# Mutating a nanobody against a Piscirickettsia salmonis regulator

The target is a helix-turn-helix (HTH) type transcriptional regulator from Piscirickettsia salmonis, possibly just one domain of it.

Target sequence: MNVENTGIVTELMNNTLQKLLPKIPTSKSDITGHLSKNLKQLMLQADVDSSELSQHTNLTISTINRLRSGSSSVNPTVTTLIPIANYFGVSIESLI

The binder is a 116-residue nanobody with three binding loops, CDR1 to CDR3.

Starting sequence: EVQLVESGGGLVQAGGSLRLSCAASGSTSRILTMGWYRQAPGKQRVVVASILGESLPSYSNSVKGRFTISRDNAKNTVYLQMNSLKPEDTAVYYCWLVKKSLVEYWGQGTQVTVSS

This is the structural model for those sequences.
Amino acid sequence: MNVENTGIVTELMNNTLQKLLPKIPTSKSDITGHLSKNLKQLMLQADVDSSELSQHTNLTISTINRLRSGSSSVNPTVTTLIPIANYFGVSIESLI
Amino acid sequence: EVQLVESGGGLVQAGGSLRLSCAASGSTSRILTMGWYRQAPGKQRVVVASILGESLPSYSNSVKGRFTISRDNAKNTVYLQMNSLKPEDTAVYYCWLVKKSLVEYWGQGTQVTVSS
Repeated sequence: MNVENTGIVTELMNNTLQKLLPKIPTSKSDITGHLSKNLKQLMLQADVDSSELSQHTNLTISTINRLRSGSSSVNPTVTTLIPIANYFGVSIESLI
Repeated sequence: EVQLVESGGGLVQAGGSLRLSCAASGSTSRILTMGWYRQAPGKQRVVVASILGESLPSYSNSVKGRFTISRDNAKNTVYLQMNSLKPEDTAVYYCWLVKKSLVEYWGQGTQVTVSS
């Protein structure tokens, strides 16, 4: 959680609340959009394509490509997100 | 087969700095993550820092703000800049990497001793 403000009194109250409350996506399209962006960035930085990721996550190439696309028809589940997070060594929260 | 060779360990007084280096040789293509673990006397080996690619580091809470990990992919080398060292940082530090296949390799370890 990286949201902070700079105003004195409002900043103290906002910083306290934001540090105590995790930032949770509010809609399915927010989740699928954040996942698409973050998955693309991880794959780019690690130089890992969909075939390599498929082999080591037991997700199909088709599933990985749909997650990358951010299509609203994608409904990512815990069984989809955990293998991806584990492969890259990141938290599920950081993906969504 | 990958070989990892650590360097830069030694004895330093509290508050001092050390820079660890680890060069990978052999079959060095397709590296996913490189990093550092440490094992203090009588304790289990635990993660210190890791870096995915050249730009996505992660740190244990005990070293955040004091240690900096970096990686030079052209040299297949990972570095750990260790500042503000404390006696509790005394350990054998192990270089580690994992390939995109998830096969892991470990170095032999280098001793870091921080005296008070």

Numbering is sequential along each chain. The target's site includes helix residues Leu42, Gln45, Ala46, Glu52, His56, Asn86, Tyr87 and Phe88, and loop residues Asp47, Val48, Gly89 and Val90.

Every structure and verdict here comes from computation, and no affinity is measured. Each candidate is compared with the parent sequence, the best design up to that point. Mutations are always in the binder, and the residues they contact are the target's.

## E54P and S101T

Problem: Glu54 in CDR2 has no steady contact, and Ser101 in CDR3 grazes Glu52 and His56. What do proline and threonine do?

Solution: Predicted affinity increases, and this becomes the parent sequence. The binder repositions, with Thr101 against His56 and Pro54 brushing Gln45. Threonine's extra methyl group or proline's rigidity may help.

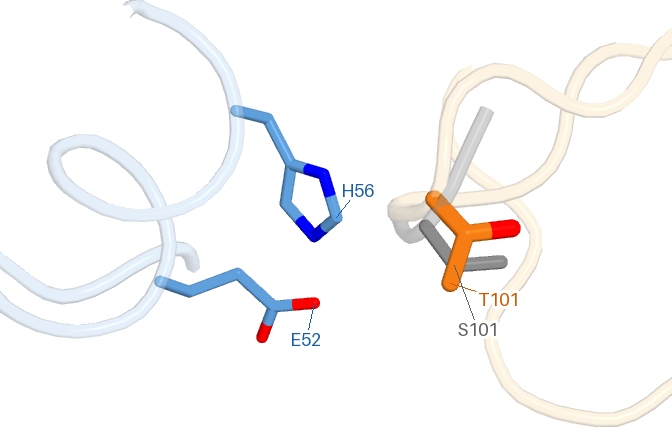
S101T near Glu52 and His56, with the old side chain gray, the new one orange and target residues blue. Throughout, dashed lines are the polar contacts of just the one model drawn; some don't hold up in repeat predictions, and the text doesn't count them.

## L32I and T101P

Problem: Leu32 in CDR1 rests against Tyr87, and Thr101 against His56. Do isoleucine and proline suit these places?

Solution: The predicted loss is large, and no reliable binding position emerges. Isoleucine branches nearer the backbone and may fit Tyr87 poorly, while proline could distort CDR3.

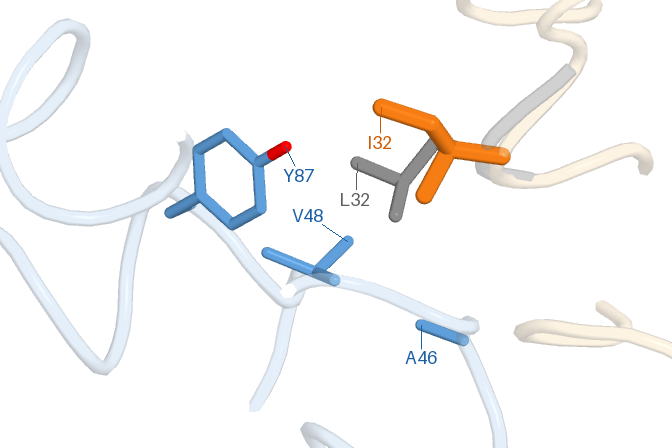
L32I beside Ala46, Val48 and Tyr87.

## R30K and G53N

Problem: Arg30 in CDR1 forms a salt bridge with Glu52, and Gly53 skims Gln45 and Ala46. How do lysine and asparagine compare?

Solution: This is a far poorer predicted binder, with no dependable placement. Lysine keeps the charge but may lack arginine's reach toward Glu52. Asparagine's part is unclear.

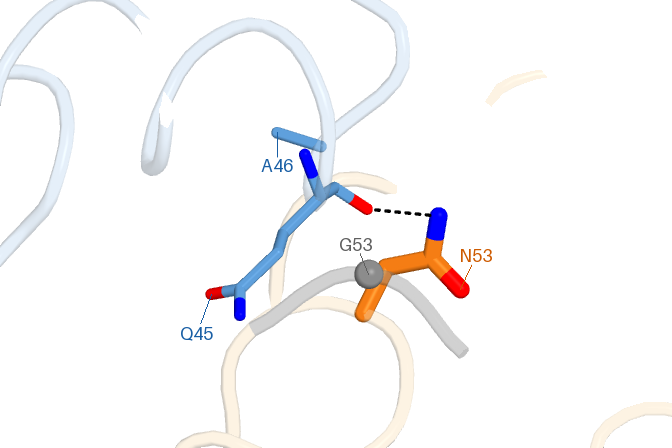
G53N near Gln45 and Ala46.

## L52F and K100Y

Problem: Leu52 in CDR2 lies against Ala46 and Phe88. Lys100 in CDR3 forms a salt bridge with Asp47, hydrogen-bonds to its backbone, contacts Val48 and Glu52, and uses its own backbone to bond to Tyr87. What if both become aromatic?

Solution: Predicted affinity decreases sharply, and the complex cannot be modelled with confidence. Tyrosine cannot replace the salt bridge, and phenylalanine may crowd leucine's space.

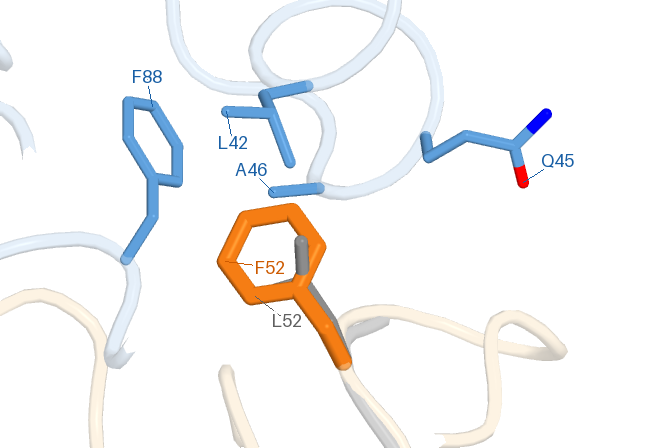
L52F among Leu42, Gln45, Ala46 and Phe88.

## T33R, S55T and L56K

Problem: Thr33 has no steady contact, Ser55 now only grazes Gln45, and Leu56 leans on Gln45. What follows from arginine, threonine and lysine?

Solution: Predicted affinity is about unchanged, so the parent sequence stays. In a shifted arrangement, Arg33 meets Phe88 and Gly89, Lys56 meets Leu42 and Gln45, and Thr55 has no steady partner. Gains and costs may cancel.

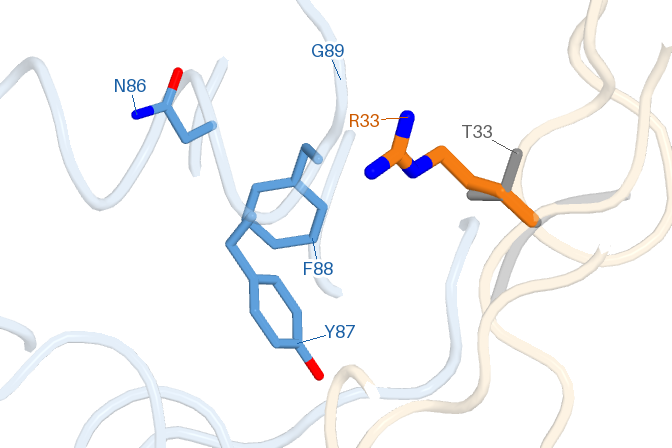
T33R beside Asn86, Tyr87, Phe88 and Gly89.

## R30Y, L32F and P54T

Problem: Arg30 pairs with Glu52, Leu32 contacts Tyr87, and Pro54 brushes Gln45. Can two rings and a threonine take over?

Solution: The candidate is expected to be a much weaker binder, and its placement is uncertain. Tyrosine gives up the charge that complements Glu52, and phenylalanine may be too bulky beside Tyr87.

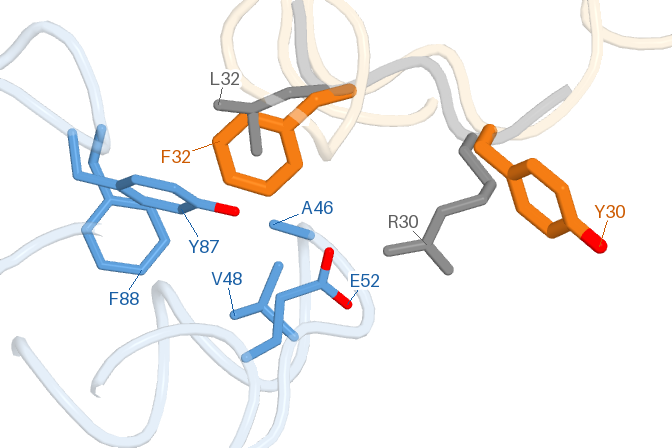
L32F and R30Y near Val48, Glu52, Tyr87 and Phe88.

## L32F, L52G and L102I

Problem: Leu32 and Leu102 both touch Tyr87, while Leu52 covers Ala46 and Phe88. What happens when all three change?

Solution: A large predicted loss follows, without a trustworthy model of the complex. Glycine removes a hydrophobic side chain and the other mutations reshape two more, probably spoiling the fit around Tyr87 and Phe88.

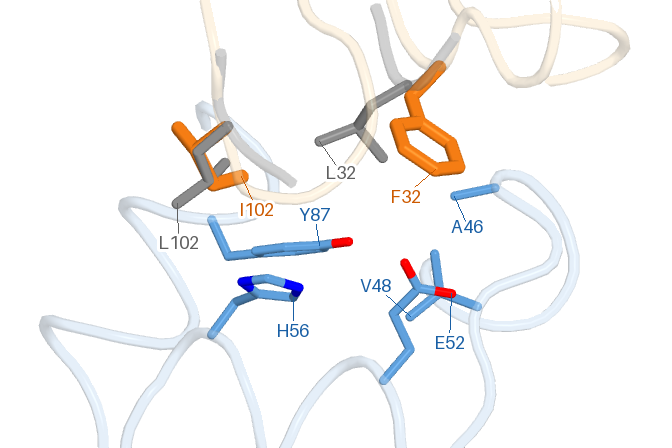
L102I and L32F near Val48, His56 and Tyr87.

## G53S, L56F and L102V

Problem: Gly53 skims Gln45 and Ala46, Leu56 contacts Gln45, and Leu102 contacts Tyr87. How do serine, phenylalanine and valine fare?

Solution: Predicted affinity decreases greatly. The binder moves: Ser53 hydrogen-bonds to Gln45, Phe56 spreads over Gln41, Leu42 and Gln45, and Val102 touches His56 and Tyr87. Other contacts form at Phe88 and Gly89, while Lys100 loses Glu52. These mostly added contacts do not explain the result.

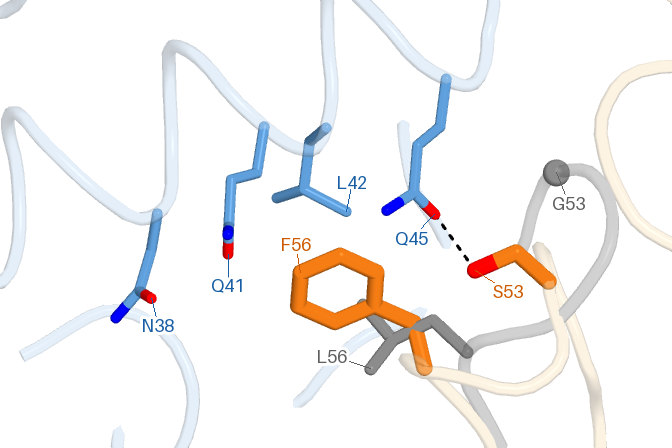
L56F and G53S near Gln41, Leu42 and Gln45.

## P54G, K99L and K100R

Problem: Pro54 brushes Gln45, Lys99 has no steady contact, and Lys100 engages Asp47, Val48, Glu52 and Tyr87. What do glycine, leucine and arginine bring?

Solution: They give a far poorer predicted binder. Despite a shift, Arg100 keeps lysine's partners and adds a bond to Ala46's backbone. Gly54 still grazes Gln45, and Leu99 finds no partner. The contacts offer no clear cause, though glycine may loosen CDR2.

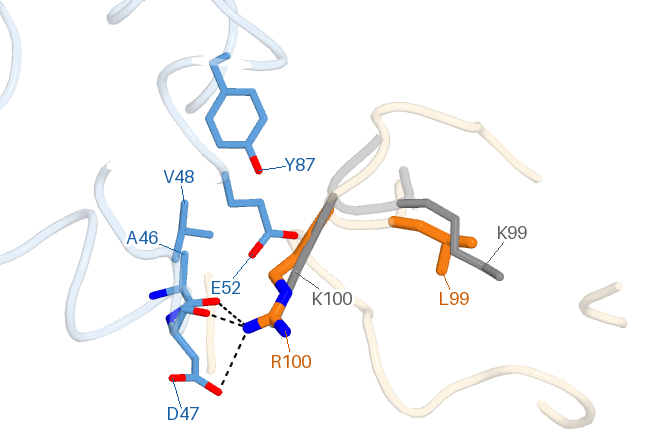
K100R and K99L, with Ala46, Asp47, Val48, Glu52 and Tyr87.

## L52A, T101V and L102A

Problem: Leu52 contacts Ala46 and Phe88, Thr101 contacts His56, and Leu102 contacts Tyr87. What is the effect of two alanines and a valine?

Solution: The predicted loss is steep, and no convincing binding position is found. The alanines probably leave hydrophobic surface uncovered, while valine drops threonine's hydroxyl group.

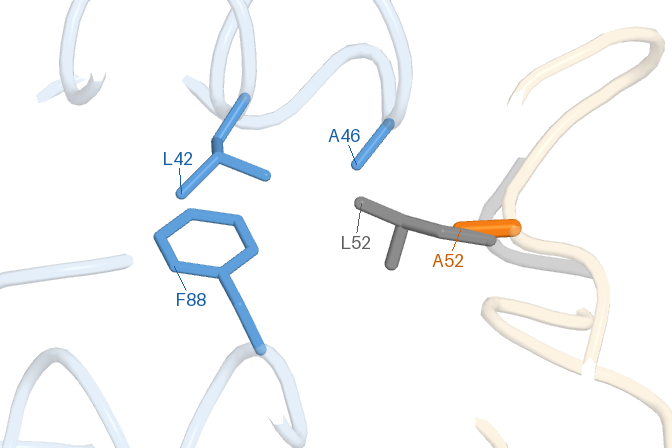
L52A near Leu42, Ala46 and Phe88.

## R30W, L32F and K100H

Problem: Arg30 and Lys100 pair with Glu52 and Asp47, and Leu32 touches Tyr87. How do three aromatic side chains compare?

Solution: Much weaker binding is expected, and the docking is unreliable. Tryptophan is neutral and histidine mostly so, which likely leaves both acidic residues without their partners.

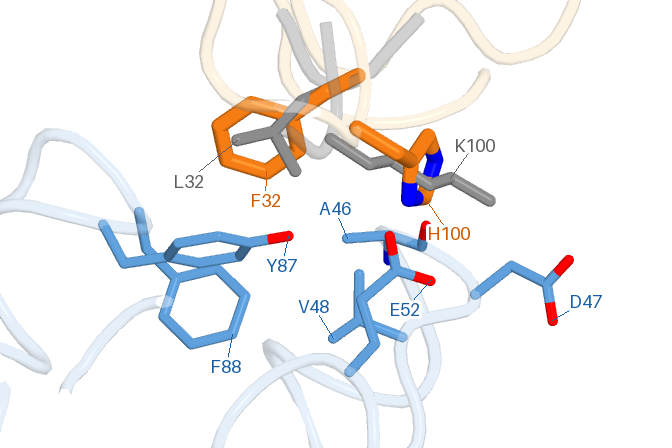
K100H and L32F near Asp47, Val48, Glu52 and Tyr87.

## L52D, P54M and K100G

Problem: Leu52 lies against Ala46 and Phe88, Pro54 brushes Gln45, and Lys100 pairs with Asp47. What about aspartate, methionine and glycine?

Solution: Predicted affinity decreases heavily, with no credible placement. Aspartate brings charge to a nonpolar patch and glycine removes the salt bridge, so either could be responsible.

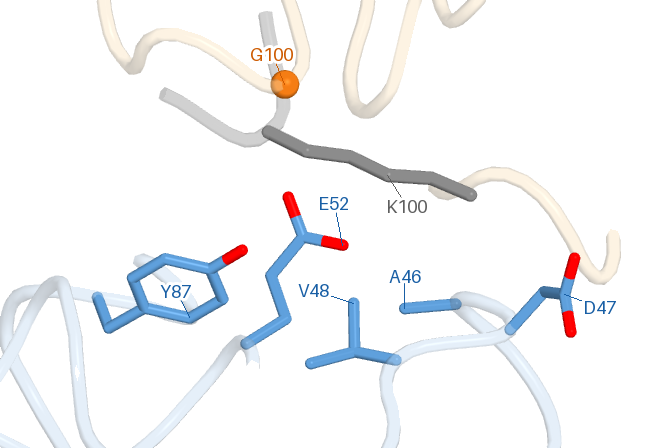
K100G near Ala46, Asp47, Val48, Glu52 and Tyr87.

## L32I, P54G and S55L

Problem: Leu32 rests on Tyr87, while Pro54 and Ser55 lightly touch Gln45. How do isoleucine, glycine and leucine perform?

Solution: This candidate is a much poorer predicted binder, and its position is unresolved. L32I and P54G each appear in an earlier large predicted loss, which casts suspicion on both without isolating either.

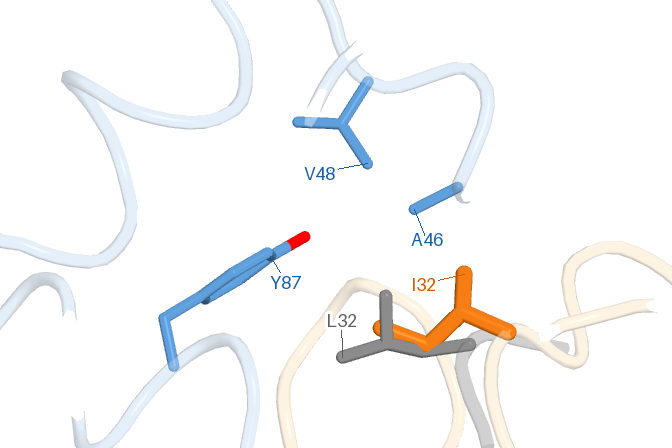
L32I beside Ala46, Val48 and Tyr87.

## T33R, G53H and S55T

Problem: Thr33 has no steady partner, Gly53 skims Gln45 and Ala46, and Ser55 grazes Gln45. What do arginine, histidine and threonine change?

Solution: The result is a predicted gain and a new parent sequence. As the binder resettles, Arg33 hydrogen-bonds to the backbones of Asn86 and Tyr87 and lies along Phe88 and Gly89. His53 rests against Gln45, which Thr55 only brushes. Arginine plausibly suits the exposed carbonyls at a helix end. Yet T33R and S55T bring no predicted gain alongside L56K, so context matters.

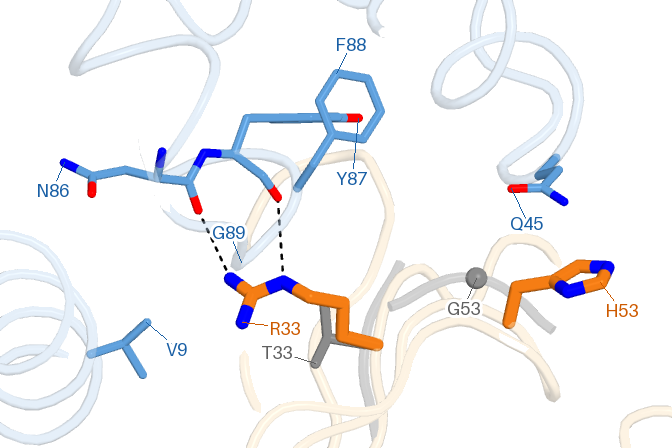
T33R and G53H with Gln45, Asn86, Tyr87, Phe88 and Gly89.

## H53V and E104Q

Problem: His53 rests against Gln45, and Glu104 in CDR3 has no steady contact. Where do valine and glutamine lead?

Solution: Predicted affinity decreases. Val53 only skims Gln45 and Ala46, although a shift brings Pro54 against Gln45. Gln104 has no steady partner. Losing histidine's broad contact is a plausible cause, but the charge change could also matter.

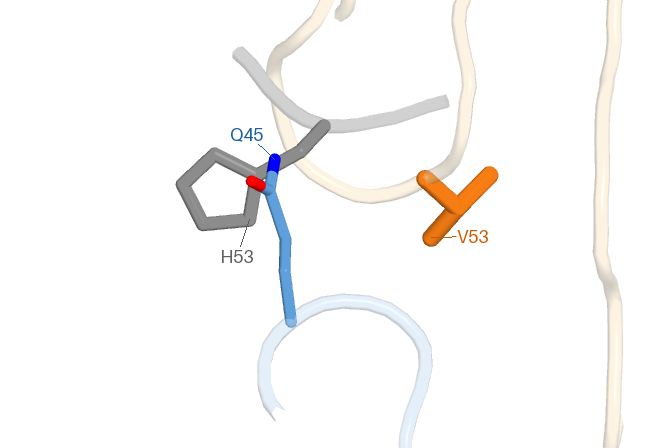
H53V beside Gln45.

## R30K, K100V and E104Q

Problem: Arg30 pairs with Glu52, and Glu104 has no steady contact. Lys100 pairs with Asp47, now bonds to the backbones of both Ala46 and Asp47, and touches Val48, Glu52 and Tyr87. How do lysine, valine and glutamine compare?

Solution: There is a large predicted loss. Val100 keeps Val48, Glu52 and Tyr87 but loses Ala46 and Asp47, and Lys30 switches to Asp47. Gln104 stays unengaged. In the rearranged complex, Arg33 trades Asn86's backbone for Phe88's, and Thr101 leaves His56. One salt bridge probably cannot do the work of two.

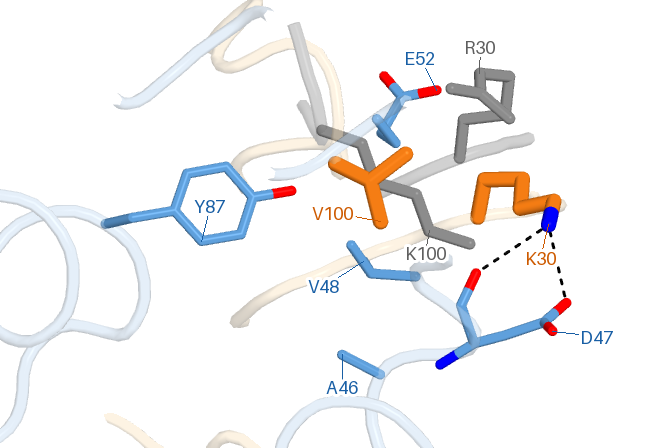
K100V and R30K near Asp47, Val48, Glu52 and Tyr87.

## L32Q and T55E

Problem: Leu32 contacts Tyr87, and Thr55 brushes Gln45. What do glutamine and glutamate do here?

Solution: The candidate is expected to be a far weaker binder, with no reliable placement. A polar amide probably covers Tyr87's ring less well than leucine does. Glutamate's share is unknown.

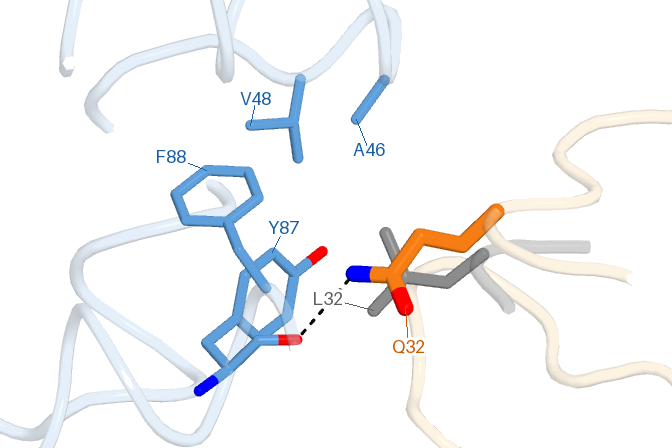
L32Q near Ala46, Val48, Tyr87 and Phe88.

## T55D, L56N and S58V

Problem: In CDR2, Thr55 grazes Gln45, Leu56 now only skims Leu42 and Gln45, and Ser58 brushes Gly89. How do aspartate, asparagine and valine fare?

Solution: Predicted affinity increases, making this the parent sequence. With the binder repositioned, Asn56 hydrogen-bonds to Gln45 and Leu52 also meets Gln45. Asp55 grazes the same residue, and Val58 lightly touches Gly89 and Val90. Pairing two amides may beat leucine's loose contact, though no mutation is isolated.

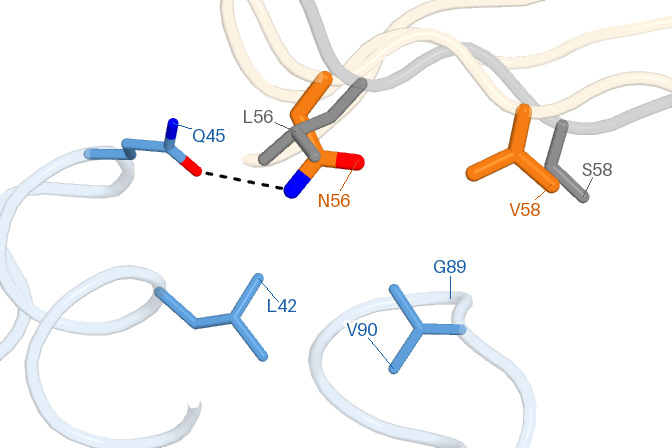
L56N and S58V with Leu42, Gln45, Gly89 and Val90.

## L32R, R33F and L52I

Problem: Leu32 touches Tyr87, Arg33 bonds to the backbones of Asn86 and Tyr87, and Leu52 contacts Gln45, Ala46 and Phe88. What follows from arginine, phenylalanine and isoleucine?

Solution: Predicted affinity decreases sharply, and the complex is too uncertain to assign contacts. Phenylalanine cannot supply arginine's hydrogen bonds, and both leucine replacements probably disturb hydrophobic packing.

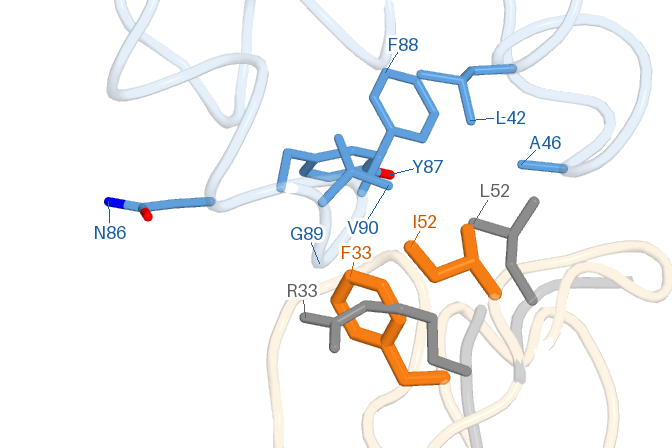
L52I and R33F near Ala46, Asn86, Tyr87, Phe88 and Gly89.

## The resulting design

The best design carries T33R, G53H, E54P, S55D, L56N, S58V and S101T. It is a far better predicted binder than the start, with a moderately confident modelled interface.

Final sequence: EVQLVESGGGLVQAGGSLRLSCAASGSTSRILRMGWYRQAPGKQRVVVASILHPDNPVYSNSVKGRFTISRDNAKNTVYLQMNSLKPEDTAVYYCWLVKKTLVEYWGQGTQVTVSS

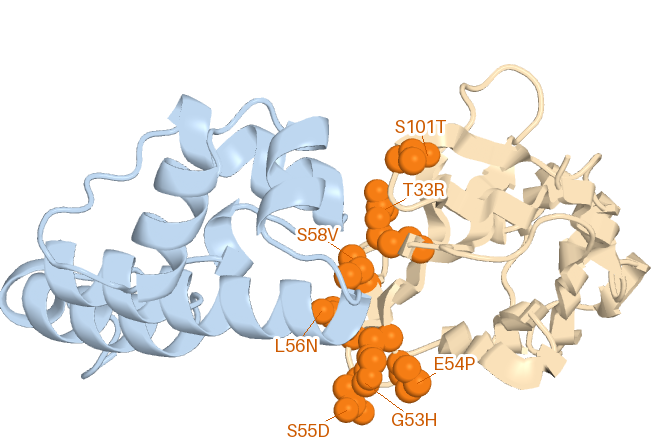
The final complex, with the target pale blue, the binder pale orange and side chains that differ from the start as orange spheres.

## What this target wants

Because mutations always come in groups, single-position preferences are inferences. The predictions favor leucine at binder positions 32, 52 and 102, covering the target's Ala46, Tyr87 and Phe88. They also favor two positive charges: Arg30 for Glu52, and Lys100 for Asp47 and the nearby backbone. Every candidate that alters any of these five shows a large predicted loss, even with similar side chains.

Around that core, the predictions favor Arg33 donating hydrogen bonds to the backbones of Asn86 and Tyr87, Thr101 against His56, and polar His53 and Asn56 meeting Gln45. Pro54, Asp55 and Val58 belong to favored combinations but touch the target only lightly.

The predictions argue against shrinking, enlarging or adding polarity to the three leucines, removing either salt bridge, or assuming that extra contacts alone make a better design.